# A Minibinder for a Peptidoglycan Binding-Like Domain

The target is a peptidoglycan binding-like domain-containing protein from unclassified Candidatus Omnitrophota.

Target sequence: MLESKKDYALKAKQTKQKDAKKAEFRPTTKEIQTALKNAGFDPGSFDGKMGPRTRQAIKDFQKSKGLVPDGVVGPKTWASLGKYL

Starting binder: QSLREIMERMLRQMREIANQFQGEEAEEMRGSVLTLQNWVEEAETEEQLRDTLDIIENNKRRMEAALEALRQ

Backbone model:
Amino acid sequence: MLESKKDYALKAKQTKQKDAKKAEFRPTTKEIQTALKNAGFDPGSFDGKMGPRTRQAIKDFQKSKGLVPDGVVGPKTWASLGKYL
Amino acid sequence: QSLREIMERMLRQMREIANQFQGEEAEEMRGSVLTLQNWVEEAETEEQLRDTLDIIENNKRRMEAALEALRQ
Repeated sequence: MLESKKDYALKAKQTKQKDAKKAEFRPTTKEIQTALKNAGFDPGSFDGKMGPRTRQAIKDFQKSKGLVPDGVVGPKTWASLGKYL
Repeated sequence: QSLREIMERMLRQMREIANQFQGEEAEEMRGSVLTLQNWVEEAETEEQLRDTLDIIENNKRRMEAALEALRQ
């Protein structure tokens, strides 16, 4: 039973790594802006470019989730923010 | 040296700091550096570069403090 769960988790991890190589490395700025808007944080513009409004929205989102409000969408932030894409 | 070259050097230094860590913390640092690199590449104006520079400086300072704490 425990080994069956480990085999499933290992396979899911391998699939996630494959998909991450294609997609996760790249939350595009437009995806970040879309996810922020959907989460209730106004990024200002949706032009796919970083600016002060989008940066502040990232920090505000991070604060709302108990994340470090460093203004950068790293893996921790994206694990939470990407759900709103 | 151009502003872009300075920022790219700062990002390289941050990657070197990340290499001193392992596991989830190192992955978090590397992922953050990659996002910042993308923003530097996407920047089309000096204003956009300077906005990104502020974030890079703050994050580099955080990583340097974490490295210092690790070595205590």

The binder's second helix crosses the target loop bearing V72 and V73, with hydrogen bonds to target K76 at one end and T29 at the other. Binder E44, in the following loop, pairs with target K49, and the third helix meets target P52, R55 and D70.

All structures and binding effects described here are computed rather than measured. Each variant is made from, and compared with, the incumbent, the best design so far.

## Q13E, E28W, I55A

With Q to E at position 13, E to W at 28 and I to A at 55, predicted affinity falls. The pose changes: W28 lies against target F25, P75, W78 and their neighbours, giving up glutamate's hydrogen bond to the target K76 backbone. A55 leaves target R55, and position 13 has no lasting contact.

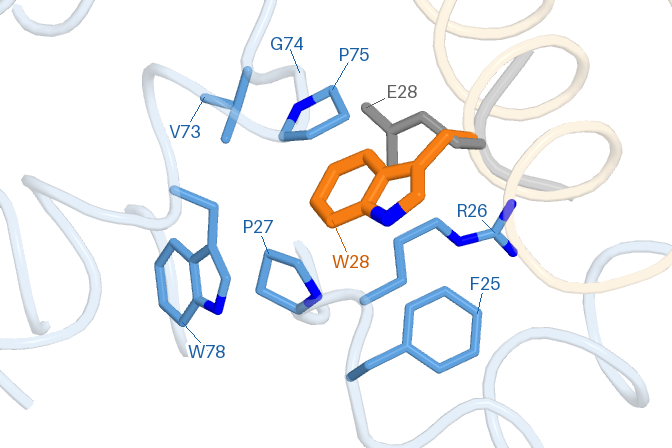
E28W near target F25, P75 and W78, with the old side chain gray, the new one orange and target residues blue. These views use one predicted model apiece and draw its polar contacts as dashes; the description keeps to bonds found in a majority of the models.

## V40L, D51M, E68A

Combining V to L at position 40, D to M at 51 and E to A at 68 gives a far poorer predicted binder. Only D51 had a steady contact, with target P52, but the variant cannot be placed reliably and the cause stays open.

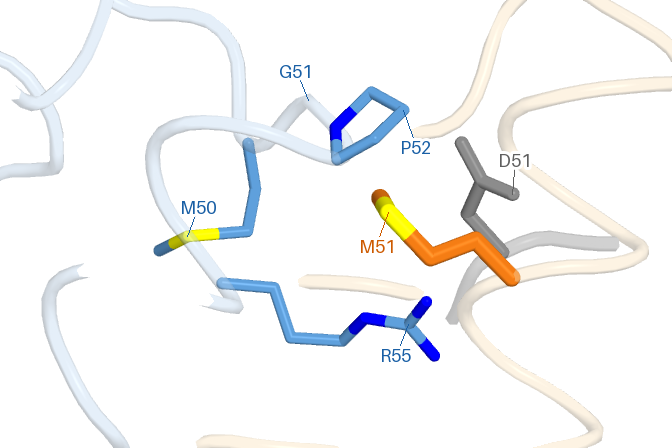
D51M beside target P52 and R55.

## Q22S, L34Y, T52N

With Q to S at position 22, L to Y at 34 and T to N at 52, predicted affinity rises. Where leucine grazed target F25, the broader tyrosine rests against F25 and R26. N52 gains a hydrogen bond to target R55, while S22 makes no steady contact. Either gain may outweigh binder N59's lost hydrogen bond to target D70. All three mutations enter the incumbent.

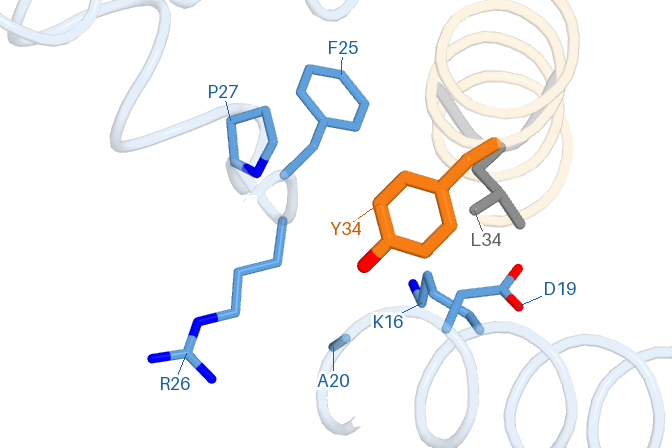
L34Y beside target F25 and R26.

## T35I, E42K, D51A

The variant with T to I at position 35, E to K at 42 and D to A at 51 scores far below the incumbent. The original residues hydrogen-bond to target V73, T29 and R55, respectively. No dependable pose shows which change matters.

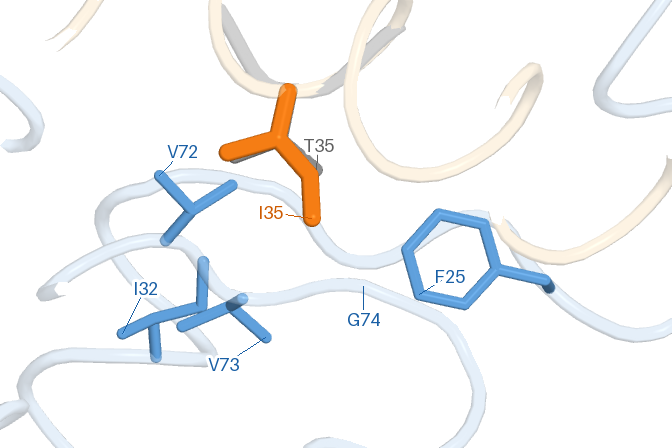
T35I near target F25, V72 and V73.

## L36I, R62M

Predicted binding is weaker after L to I at position 36 and R to M at 62. Isoleucine preserves the contact with target V72, but neutral methionine cannot keep arginine's salt bridge to target D70. Either the lost charge or the altered branching could be responsible.

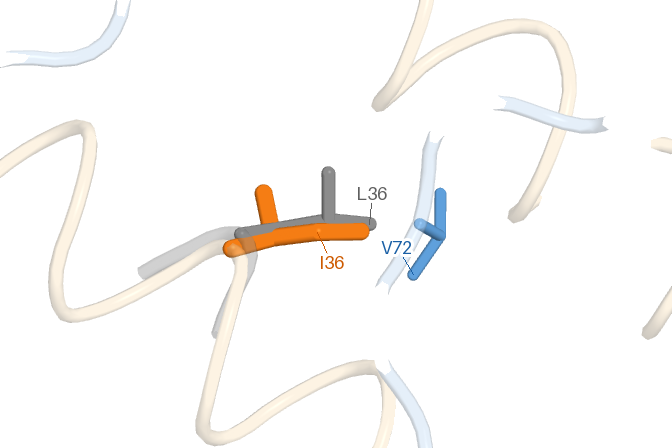
L36I beside target V72.

## E42L

E to L at position 42 has a strongly negative predicted effect. Glutamate accepts a hydrogen bond from target T29, whereas leucine only brushes target T29 and G48. This spot appears to need a polar partner.

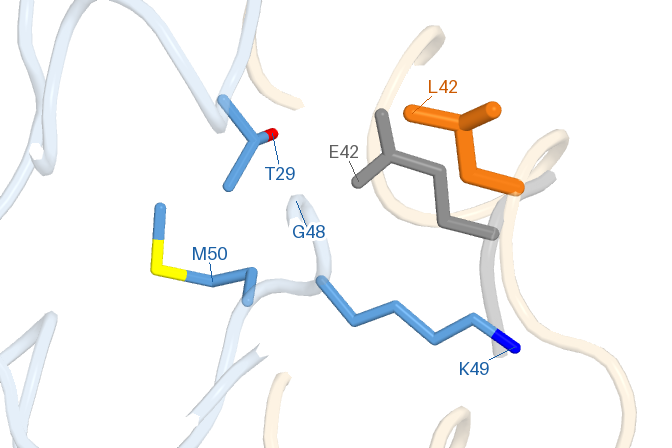
E42L near target T29 and G48.

## G31I, E44Y

Predicted affinity falls sharply with G to I at position 31 and E to Y at 44. The pose is uncertain, but isoleucine may crowd target F25 and P75, which glycine skims. Tyrosine also lacks the charge for the salt bridge to target K49.

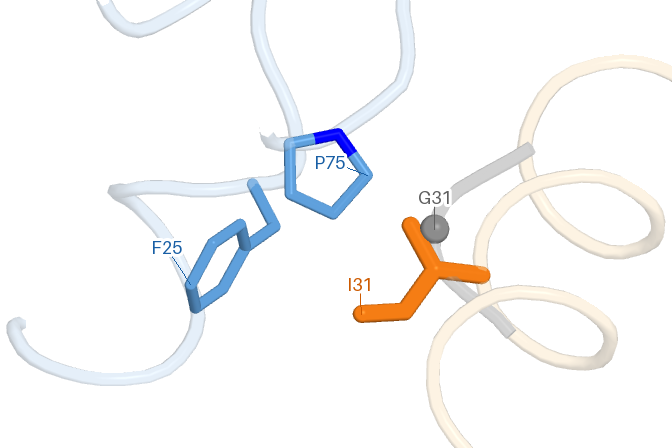
G31I near target F25 and P75.

## G31V, Y34E, E42K

G to V at position 31, Y to E at 34 and E to K at 42 make a much poorer predicted binder, with no reliable placement. Together they add bulk at the glycine, remove the ring against target F25 and replace the acceptor for target T29. Any could contribute.

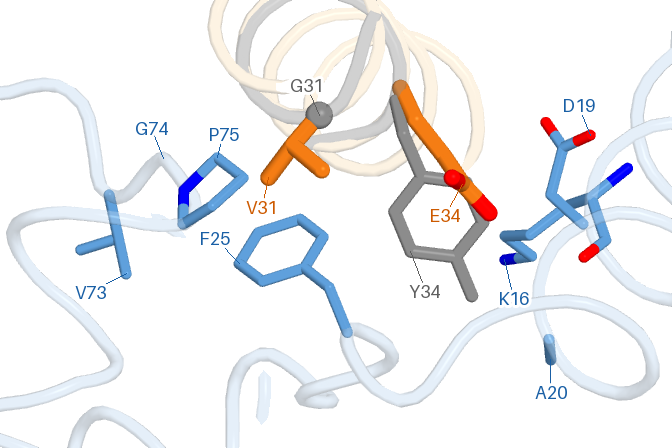
Y34E and G31V near target F25, G74 and P75.

## V33T, I55A

The variant with V to T at position 33 and I to A at 55 scores above the incumbent and replaces it. Position 33 has no lasting contact either way. Isoleucine lay against target R55, G71 and V72, while alanine merely grazes R55 and V72. The contacts do not explain the gain.

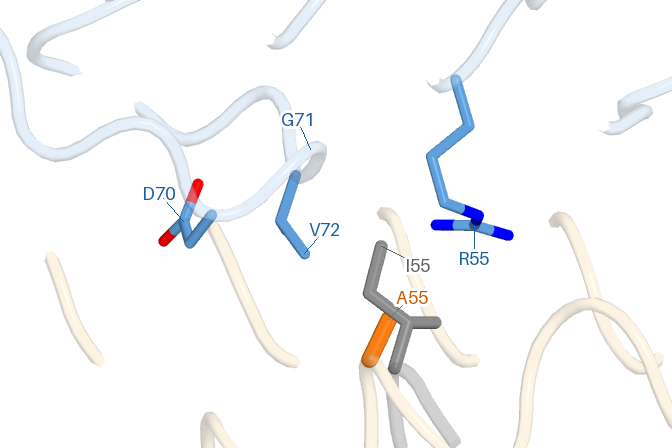
I55A near target R55, G71 and V72.

## G31V, S32A, E44D

Predicted binding is far weaker with G to V at position 31, S to A at 32 and E to D at 44. No trustworthy pose emerges. Valine may obstruct the approach to target G74 and P75, which binder S32 also skims, and the shorter aspartate may reach target K49 poorly.

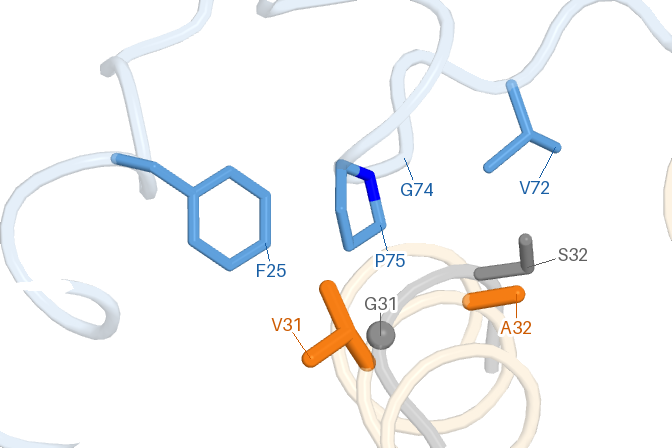
G31V and S32A near target V72, G74 and P75.

## E28K, S32I, L36V

For E to K at position 28, S to I at 32 and L to V at 36, the predicted effect is strongly negative. The mutations reverse a charge beside target K76 and reshape the surface facing target V72. The new arrangement is unresolved.

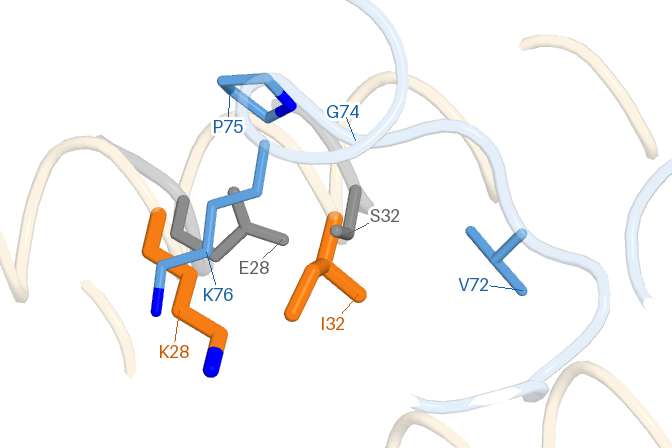
E28K and S32I near target V72 and K76.

## L36Q

L to Q at position 36 makes predicted affinity fall steeply. Glutamine still meets target V72, but its polar amide probably suits that hydrocarbon side chain less than leucine does. Elsewhere, binder N38 gains a hydrogen bond to target R26, and binder D51 loses one to target R55.

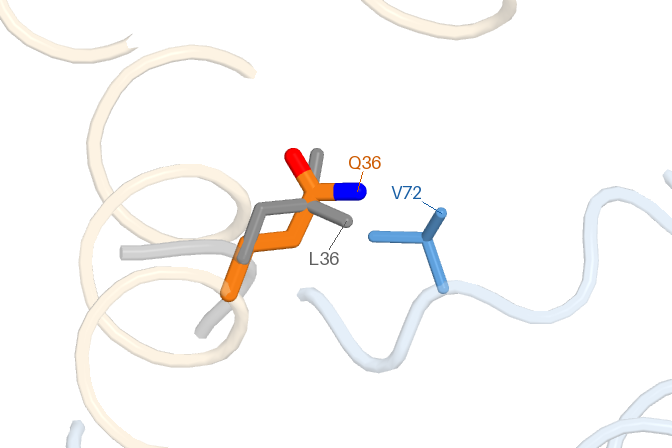
L36Q beside target V72.

## E44Q, A55M

E to Q at position 44 with A to M at 55 scores far below the incumbent. The salt bridge to target K49 becomes a neutral hydrogen bond. Methionine settles against target R55 and G71, while binder D51 loses contacts and binder R62 loses its bridge to target D70. Reduced charge pairing is a plausible cause, though neither mutation is isolated.

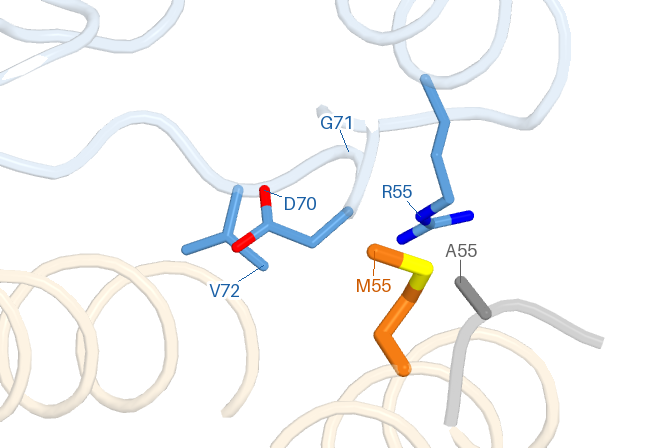
A55M near target R55 and G71.

## W39N

W to N at position 39 gives a better predicted binder, the new incumbent. Asparagine keeps the hydrogen bond to target T29 and the contact with M50, but gives up target I58 and V72. Binder E28, T35 and E44 gain packing against target G74, F25 and K49, respectively, suggesting that the smaller residue lets the helix seat more closely.

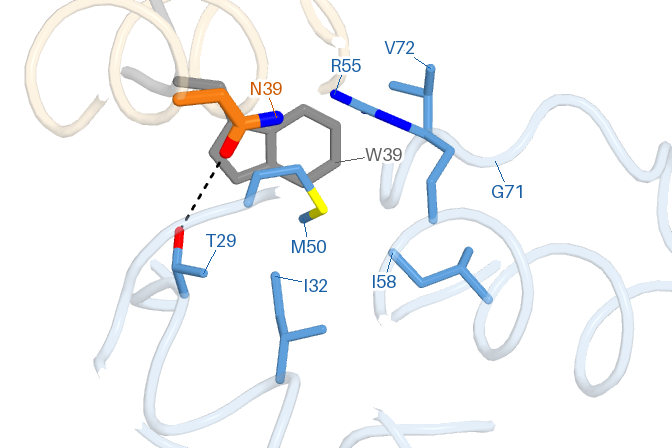
W39N among target T29, M50, I58 and V72.

## L36G

With L to G at position 36, predicted binding is much weaker and the pose becomes doubtful. Glycine has no side chain to cover target V72, and its flexibility may also destabilize the helix.

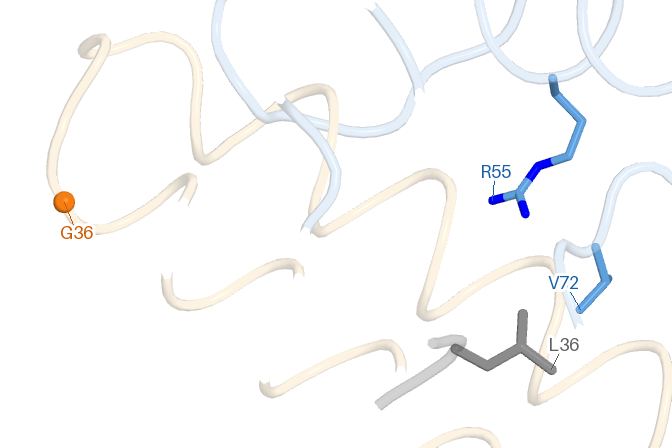
L36G near target R55 and V72.

## E28K

E to K at position 28, now alone, scores far below the incumbent. Glutamate lies against target G74 and K76 and hydrogen-bonds to the latter's backbone. Lysine cannot accept such a bond and may repel K76, although no reliable structure confirms this.

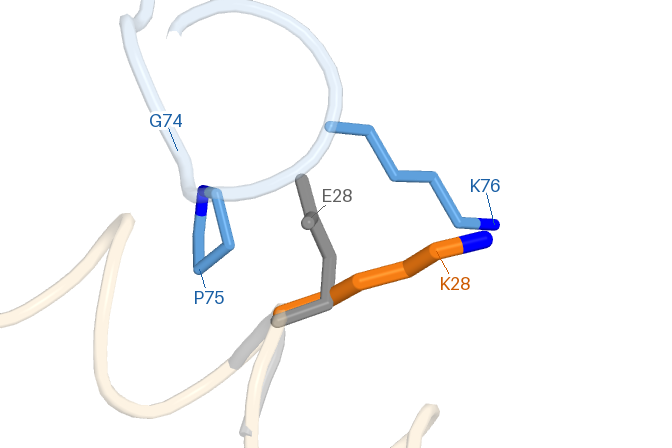
E28K near target G74, P75 and K76.

## D51W

The predicted effect of D to W at position 51 is strongly negative. In the incumbent, aspartate nestles against target G51 and P52 and forms a salt bridge with target R55. Tryptophan is uncharged and possibly too bulky, and its placement is uncertain.

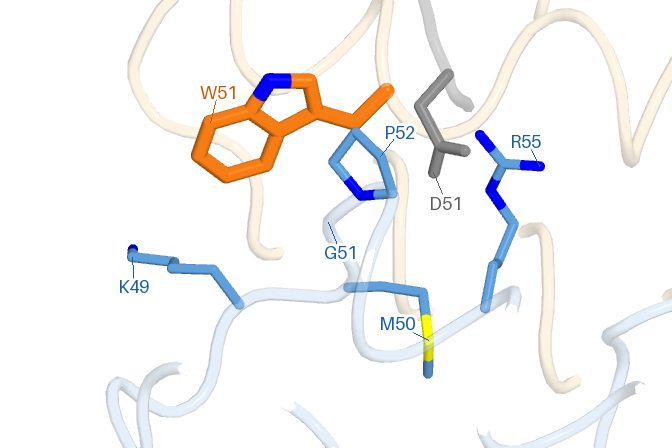
D51W near target G51, P52 and R55.

## D51M

D to M at position 51, on its own, makes predicted affinity fall sharply. Methionine retains contact with target G51 and P52 but loses target R55, and binder T35, E47 and Q48 also lose packing. As with tryptophan, the missing negative charge is a likely cause.

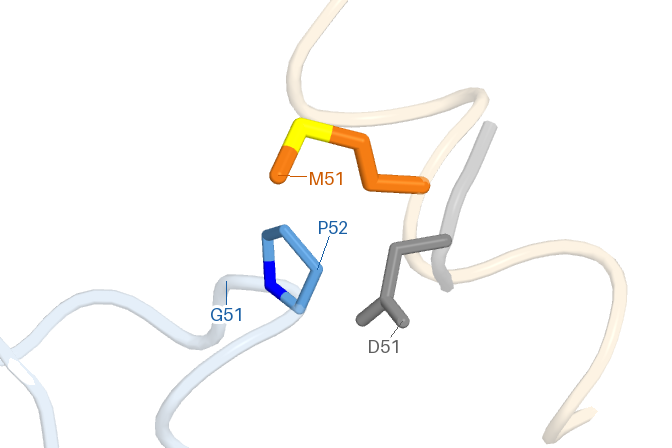
D51M beside target G51 and P52.

## A55Y

A to Y at position 55 leaves predicted affinity about unchanged, so alanine stays. Tyrosine keeps contact with target R55, adds G71 and V72, and hydrogen-bonds to target K59. Binder E42 also gains contacts, but losses at binder E47, Q48 and D51 may offset these additions.

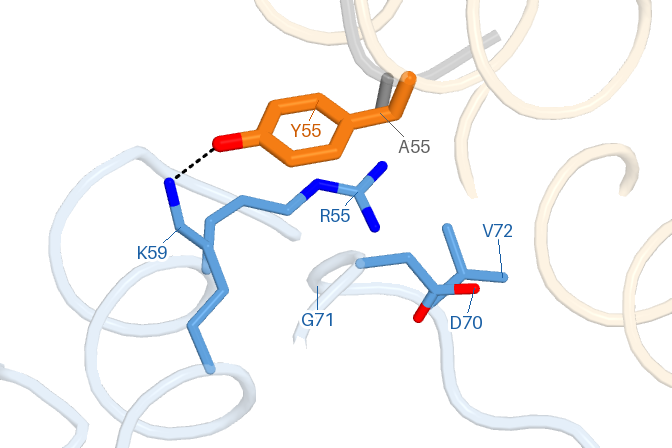
A55Y among target R55, K59, G71 and V72.

## The resulting design

The best design carries Q22S, V33T, L34Y, W39N, T52N and I55A. It is a far better predicted binder than the start, with a confidently modelled interface.

Final sequence: QSLREIMERMLRQMREIANQFSGEEAEEMRGSTYTLQNNVEEAETEEQLRDNLDAIENNKRRMEAALEALRQ

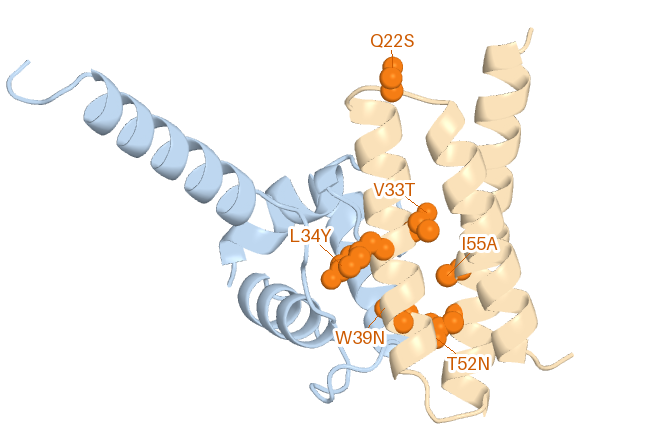
The final complex, with the target pale blue, the binder pale orange and side chains that differ from the start as orange spheres.

## What the target favors

The predictions favor a hydrophobic centre flanked by acidic residues. Single mutations give the clearest support to binder L36 against target V72, E28 at the target K76 backbone, E42 at target T29 and D51 at target R55. At binder position 39, a compact hydrogen-bonding asparagine is preferred to tryptophan.

Combined mutations give more tentative support to binder Y34 against target F25 and R26, T35 at the target V73 backbone, E44 at target K49 and N52 at target R55. They also suggest keeping glycine at binder position 31. Binder position 55 accommodates alanine or tyrosine about equally, so extra contact alone does not ensure stronger predicted binding.

The changes to avoid in the binder are a positive charge at 28, glycine or a polar amide at 36, and hydrophobic replacements for the acids at 42 and 51.